A nanobody against a GRAM domain protein

A methionine sits on a loop of the GRAM domain-containing protein from Paenibacillus pini, its flexible, greasy side chain right beside a charged glutamate. That pair, with the neighbouring strands and loops, formed the site for a 117-residue nanobody. The structures and effects described here were computed, with each predicted complex judged at its interface, and none was measured.

The target sequence: MQMKTTGEILLTKPANLFRGMEAVGGKLKITGDRVIFNATRLNVQRDSLEIPMSDIQEVERRNTLRIVPNGITIKLRSGKEYRFVIKDRDQVIELIHNKIGK

The starting nanobody: EVQLVESGGGLVQPGGSLRLSCVGSGRLSDYDSLGWYRQAPGQEPEFLARITSKDSTGYADSVKGRFTISRDLAKSTVYLQMDYLKPEDTAVYYCNAINFRTVEDAWGQGTQVTVSS

Here is the predicted structure of the unmutated complex.
């Protein structure tokens, strides 16, 4: 069971989560202990996710498309990866790194 | 801030074809991903196809080989050619455009496609 955080939201940025060929629009939010993606288009519940900071192994820049200066990959300790395009990615990366001790 | 308007929907018999158009109010060349989705009543929305700014395409397995996405940037239009239509293709079809730099997307209001004998 995932806990629903009520902690202070430290940062909210527009983001697209990549699911294969699909890019899902939404907002990425960062709290003291979680990264939260809330989808803002079709099937909000299906396409939203919540990642505890303790599950995150690494966050890296990714320029996976020709024109994506804002790409990041969040790598989990489980080996699972989430790819995002996110506004102000360096700010996001820095905040996540601070929370995971990098 | 592109506004998208879909057209070309309608009633068609099984085995028939339709071409959907999605016209943007601005320059679609500013958008890195152009795509099509559909939703039937009581069903979850379904991704169908995407074309990138480099003309790379991708399709959902359910429509691969039957649907073709294309674009004409001079006309600010993206198309979905739908062939060999089946009753299960009945849905509202939506186009979508995403700008990866501003991290914003736009959606049309949808166009109804009904496949029925």
């Amino acid at each position: 069971m995932q806990m629903k955080t009520t902690g202070e939201i430290l940062l909210t940025k527009p983001a697209n989560l990549f699911r294969g060929m699909e890019a899902v629009g939404g907002k990425l939010k960062i709290t003291g202990d979680r990264v939260i993606f809330n989808a803002t288009r079709l099937n909000v519940q299906r396409d939203s996710l919540e990642i505890p900071m303790s599950d995150i192994q690494e966050v890296e820049r990714r320029n996976t498309l020709r024109i994506v200066p804002n790409g990041i990959t969040i790598k989990l300790r489980s080996g699972k990866e989430y790819r995002f395009v996110i506004k102000d990615r360096d700010q996001v990366i820095e905040l996540i790194h601070n929370k995971i001790g990098k | 801030e592109v506004q998208l308007v879909e057209s070309g929907g309608g009633l068609v018999q099984p085995g028939g074809s339709l071409r959907l158009s999605c016209v943007g109010s601005g320059r679609l060349s500013d958008y890195d991903s152009l795509g099509w989705y559909r939703q039937a009543p009581g069903q979850e929305p379904e991704f169908l196809a995407r074309i990138t700014s480099k003309d790379s395409t991708g399709y959902a397995d359910s429509v691969k080989g039957r649907f073709t996405i294309s674009r004409d940037l001079a006309k600010s239009t993206v198309y979905l050619q739908m062939d060999y239509l089946k009753p299960e293709d009945t849905a509202v079809y939506y186009c979508n455009a995403i700008n990866f730099r501003t991290v914003e997307d736009a959606w049309g209001q949808g166009t109804q496609v009904t496949v029925s004998s």

Numbering is sequential along each chain, with no antibody scheme. At the start, the nanobody's framework residues Y37 and F47 met the target's M21 and E22, with Y37 hydrogen bonding to the glutamate, while the CDR3 loop lay against nearby strands and loops. Every mutation was in the nanobody, and the residues it touched belong to the target. Each mutant was built on and compared with the working design, meaning the best one so far.

The first mutant combined D32V in CDR1 with V103D in CDR3. D32 had rested against I67, and V103 against P14, A15, I86 and K87. Predicted affinity fell, and the nanobody could not be placed reliably. Burying a carboxylate in a mostly nonpolar patch was probably costly, even with K87 nearby, though D32V may have contributed.

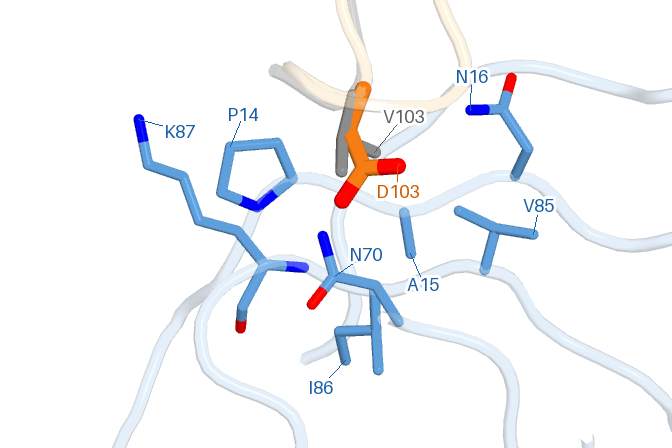
V103D laid onto the earlier pose near P14, A15, I86 and K87, with the old side chain gray, the new one orange and target residues blue. In every panel, a dashed line is a polar contact in that particular model; the discussion ignores those that don't recur across predictions.

Next came S53I in CDR2 and R101G in CDR3. S53 had only grazed I67, while R101 lay against P69 and hydrogen bonded to N70 through its backbone. Predicted affinity decreased, with no dependable binding mode. Glycine can still make a backbone bond, but it offers P69 no side chain and may have loosened the loop.

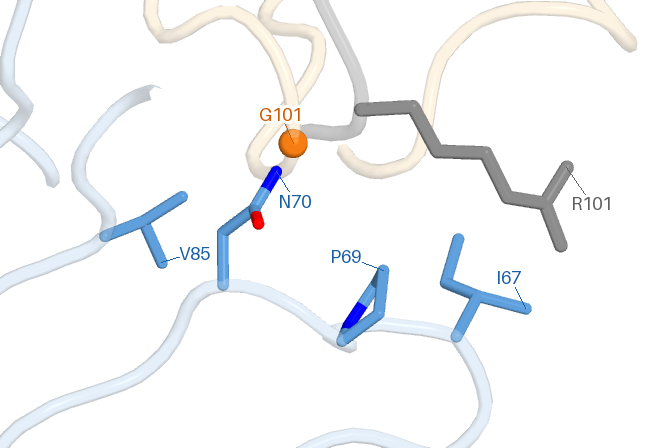
R101G laid onto the earlier pose beside I67, P69 and N70.

F100Y and T102L were both in CDR3. The F100 ring had nestled against F18, V68 and V85, and T102 just brushed K87. Predicted affinity fell and the pose became uncertain. Tyrosine adds only a hydroxyl, but that group may have lacked room or a partner among these hydrophobic residues.

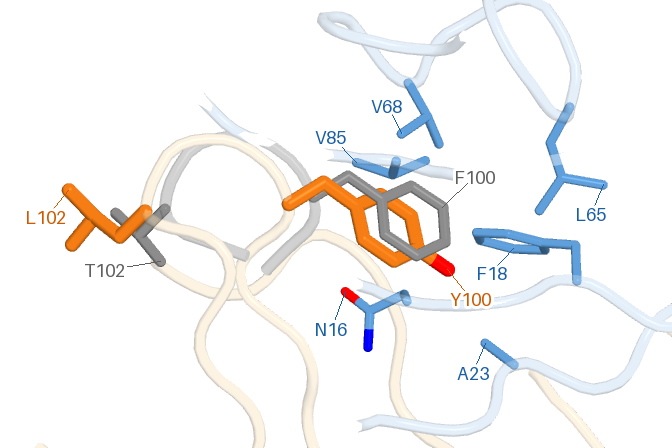
F100Y and T102L near F18, V68 and V85.

G58P changed a CDR2 glycine at the fringe of M21, and R101V replaced the arginine lying on P69. The pair decreased predicted affinity and left no trustworthy complex. Proline and valine both restrict the backbone, so either loop might have been strained.

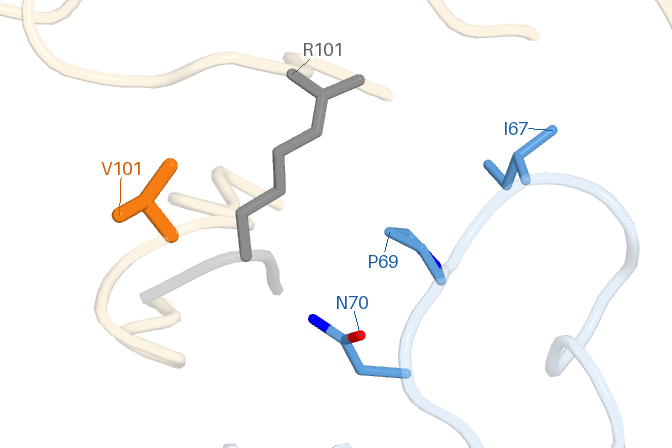
R101V beside I67, P69 and N70.

I98V shortened a CDR3 residue that skimmed N16 and A23, while V103L lengthened the one seated among P14, A15, I86 and K87. Predicted affinity fell, and no convincing pose emerged. Both swaps kept the hydrophobic character, which suggests that size or shape mattered at one or both positions.

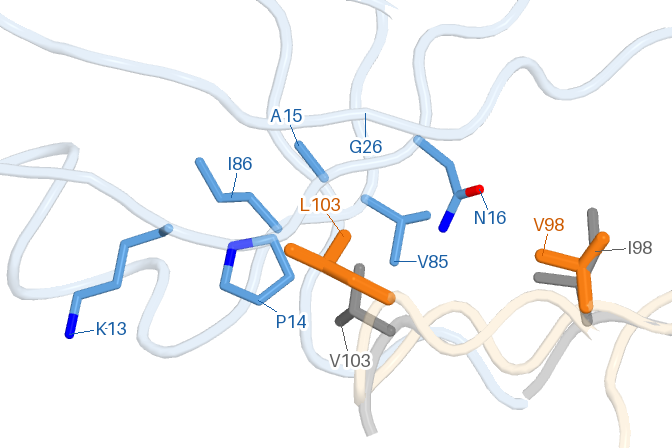
V103L and I98V laid onto the earlier pose near P14, A15, N16 and I86.

G58A added a methyl at the edge of M21, and R101F put a ring in place of the arginine against P69. Predicted affinity decreased, again without a reliable placement. Aromatic rings often stack well on proline, and there were no usable contacts to explain this result.

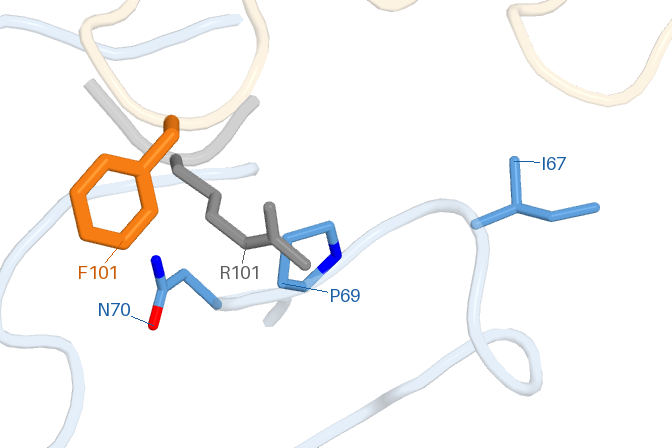
R101F beside I67, P69 and N70.

S33F in CDR1 and S56R in CDR2 replaced serines that had no consistent contact with the target. Predicted affinity rose. F33 now lay against F18, E22 and A23, and the nanobody's F100 picked up N16, while R56 stayed out of contact. The ring probably filled space that serine was too small to reach, though its effect was not isolated. Both mutations entered the working design.

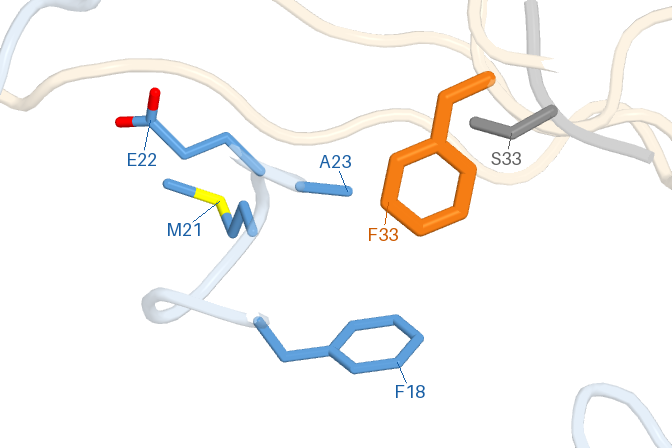
S33F with F18, M21, E22 and A23.

The following mutant carried G58F, at the margin of M21, and D105N, at a CDR3 position resting on G25. Predicted affinity fell. The new contacts looked attractive: F58 pressed on M21, and N105 lay against N16 and G25, hydrogen bonding to N16 and the A23 backbone. But the nanobody's F33 lost E22 and A23, and Y37 lost its hydrogen bond to E22. The gains apparently did not repay those losses.

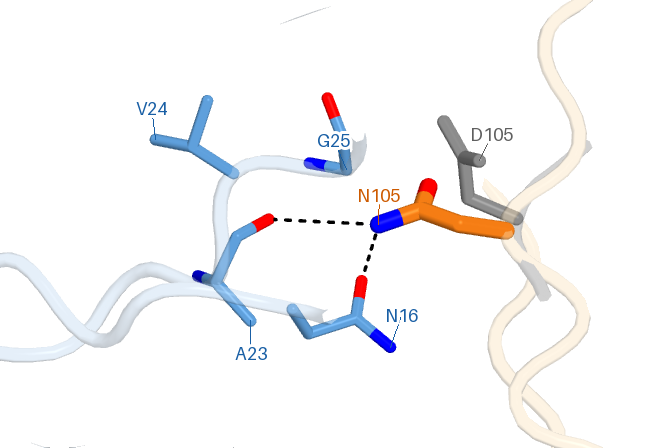
D105N with N16, A23, V24 and G25.

F100L and R101W changed adjacent CDR3 residues. In the working design, F100 touched N16, F18, A23, L65 and V85 and made a backbone hydrogen bond to N70, while R101 only brushed N70 and K87. Predicted affinity decreased. W101 reached P69, but L100 kept only N16, F18 and V85, and the backbone bond was gone. Leucine probably could not span the surface that the flat ring had covered.

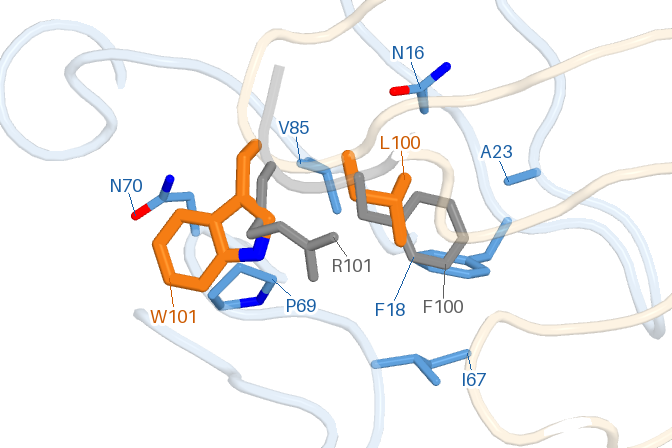
F100L and R101W near N16, F18, P69, N70 and V85.

K54G removed a CDR2 lysine that sat close to the target's R66, and E104Y replaced a CDR3 glutamate with no steady partner. Predicted affinity increased. Neither new residue made a lasting contact, so the likeliest explanation was relief of repulsion between two positive charges, although an indirect effect of Y104 remained possible. Both mutations were carried forward.

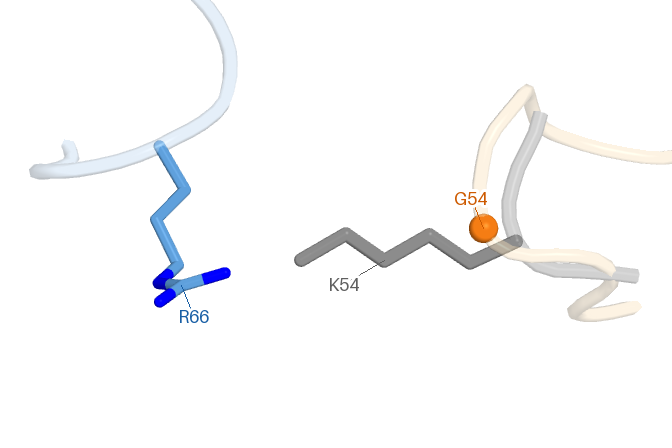
K54G near R66.

D32T changed a residue that by now had no regular contact. It came with R50Y in CDR2, where arginine had lain along M21 and hydrogen bonded to its backbone. Predicted affinity fell sharply, and the pose could not be trusted. A rigid ring may have been unable to reproduce arginine's combination of a long, flexible stem and a bonding tip.

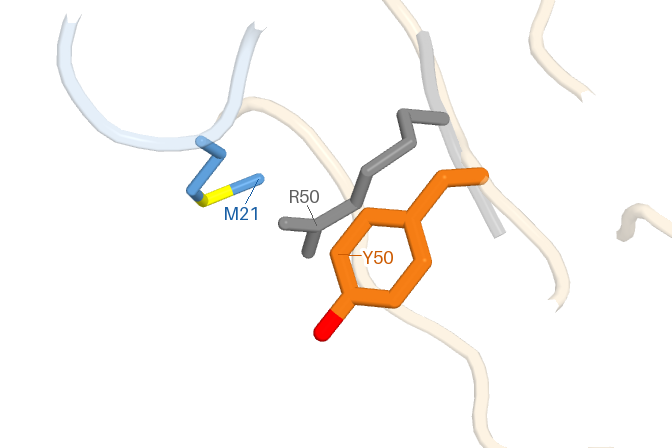
R50Y beside M21.

D32L altered the same free aspartate, and F100G removed the ring lying on N16, F18, A23 and V85. There was a large decrease in predicted affinity, with no credible complex. Glycine would leave that patch uncovered and make CDR3 more flexible, and both effects probably hurt.

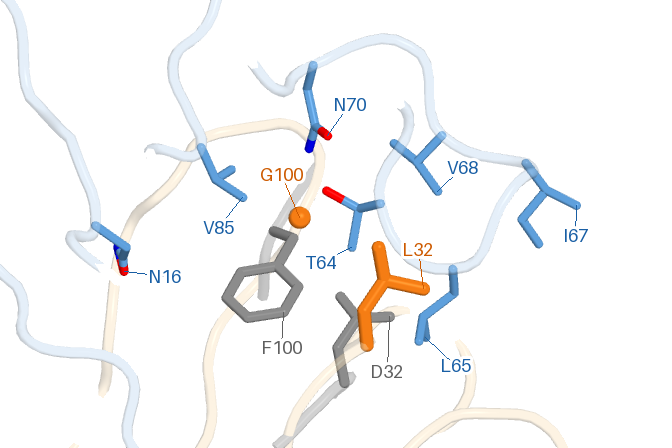
F100G and D32L near N16, I67, V68, N70 and V85.

D32N neutralized the aspartate, while R50S shortened the arginine that held M21. Predicted affinity fell steeply. N32 just reached I67, and S50 still bonded to the M21 backbone but no longer lay against the residue. The nanobody's F33 also lost F18, and its P45 lost N43. The hydrogen bond alone seemed insufficient to replace arginine.

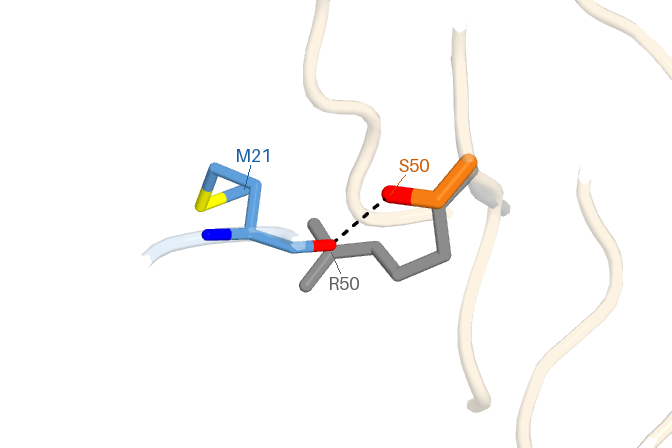
R50S beside M21.

G58R put a long, charged side chain at the edge of M21, and I98H replaced the isoleucine resting on A23. Predicted affinity decreased greatly, leaving the placement unresolved. Histidine may have been too polar for its spot, or position 58 may have needed glycine's backbone freedom.

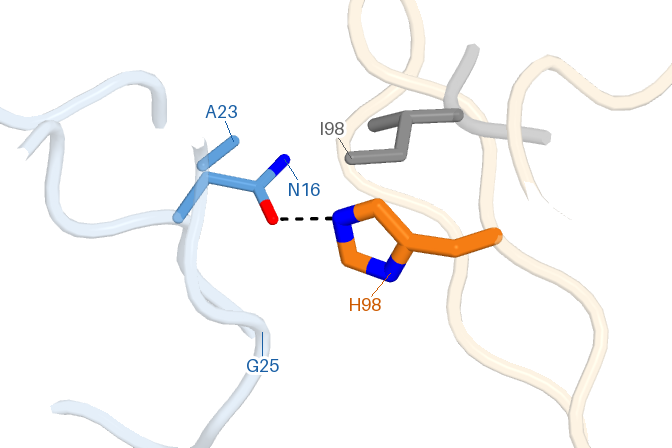
I98H near N16, A23 and G25.

R50K kept the positive charge at the position holding M21, and R101Y replaced an arginine in light contact with N70 and K87. Predicted affinity fell a long way. K50 preserved both the packing and the backbone bond to M21, Y101 grazed K87, and the nanobody's D105 gained G25. However, its F33 lost F18 and its F100 lost V85. A shift that loosened both rings might account for the result, but either mutation could have caused it.

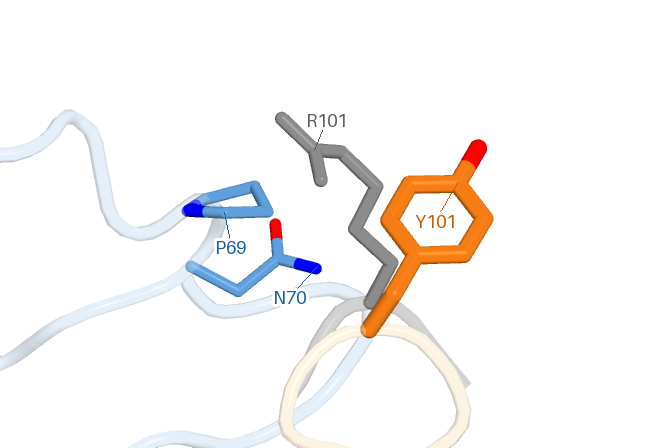
R101Y beside P69 and N70.

F100I replaced the ring over N16, F18, A23 and V85, and V103T changed the valine among P14, A15, I86 and K87. The decrease in predicted affinity was large, and no pose was well supported. Isoleucine lacks the ring's broad face, and threonine swaps one of valine's methyls for a hydroxyl, so both nonpolar contacts may have suffered.

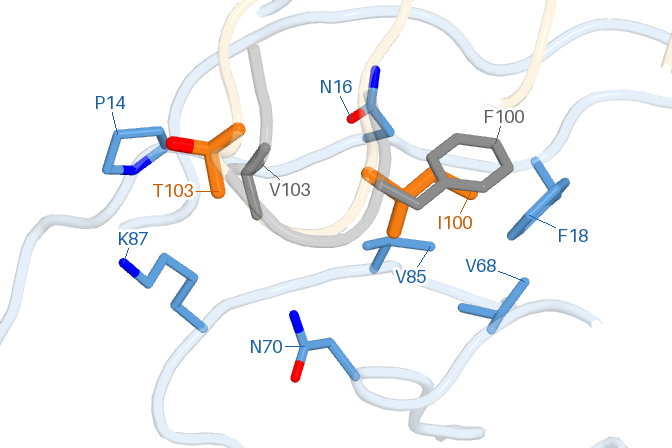
F100I and V103T laid onto the earlier pose near P14, F18, V85 and K87.

F33Y added a hydroxyl to the ring touching F18, E22 and A23, and I98F enlarged the residue resting on A23. Predicted affinity rose. Y33 gave up F18 but kept E22 and A23 and hydrogen bonded to the A23 backbone. F98 spread across N16, A23, V24 and G25. Small residues such as alanine and glycine leave a strand accessible, which probably suited both a flat ring and a backbone-seeking hydroxyl. The two mutations joined the working design together.

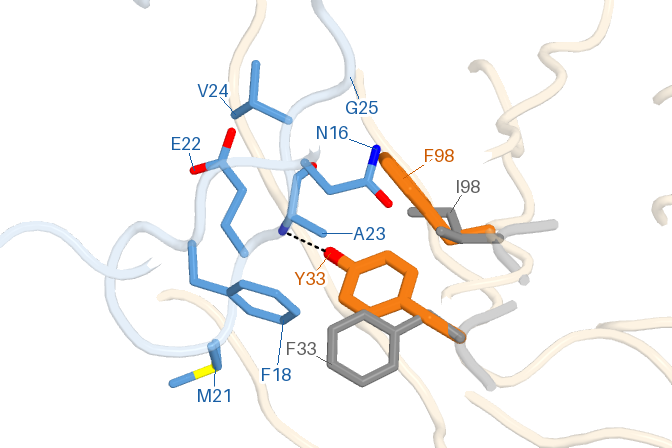
F33Y and I98F with N16, E22, A23, V24 and G25.

F98S removed the ring covering N16, A23, V24 and G25. Alongside it, F100W enlarged the one touching N16, F18, A23 and L65. Predicted affinity fell heavily, and the model found no convincing arrangement. Serine probably left the strand bare, while tryptophan may have been too bulky.

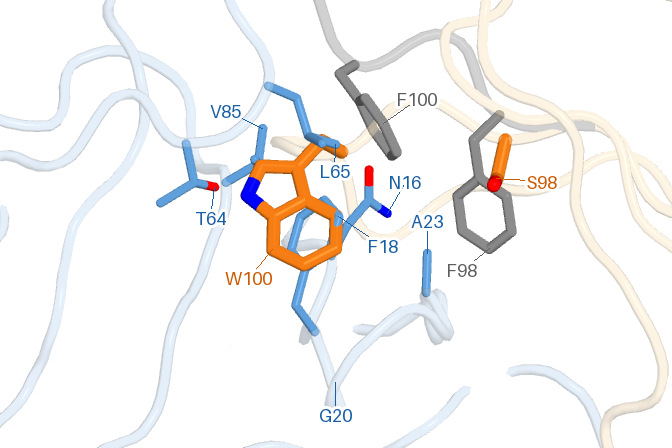
F100W and F98S laid onto the earlier pose near N16, F18, A23 and L65.

The best design overall carried S33Y, K54G, S56R, I98F and E104Y. Its predicted affinity was far higher than that of the starting nanobody, though the modelled interface was only moderately confident.

Its sequence: EVQLVESGGGLVQPGGSLRLSCVGSGRLSDYDYLGWYRQAPGQEPEFLARITSGDRTGYADSVKGRFTISRDLAKSTVYLQMDYLKPEDTAVYYCNAFNFRTVYDAWGQGTQVTVSS

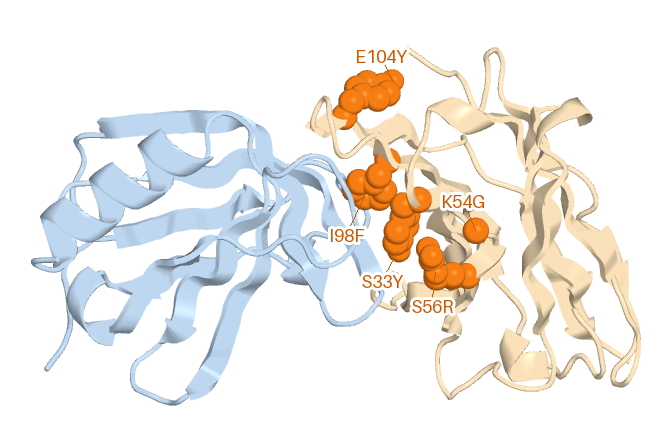
The final complex, with the target pale blue, the nanobody pale orange and side chains that differ from the start as orange spheres.

For this target, the predictions favored aromatic side chains around the strand from E22 to G25. On the binder, that meant phenylalanine at 98 lying across it, and tyrosines at 33 and 37 hydrogen bonding to the A23 backbone, with Y37 also bonding to E22. The target's M21 was held by F47 and the long side chain of R50, and its R41 by W107. In CDR3, the predictions favored phenylalanine at 100 against N16, F18, A23 and L65, with a backbone bond to N70, and a compact, nonpolar valine at 103 against P14, A15, I86 and K87.

They argued against a positive charge near the target's R66, polar side chains at binder positions 98 and 103, and new contacts gained at the expense of the hold on E22. Every mutant that changed the binder's D32, R50, G58, F100, R101 or V103 had lower predicted affinity. Since mutations always came in pairs, these preferences are inferences, best supported where the contacts offer a reason.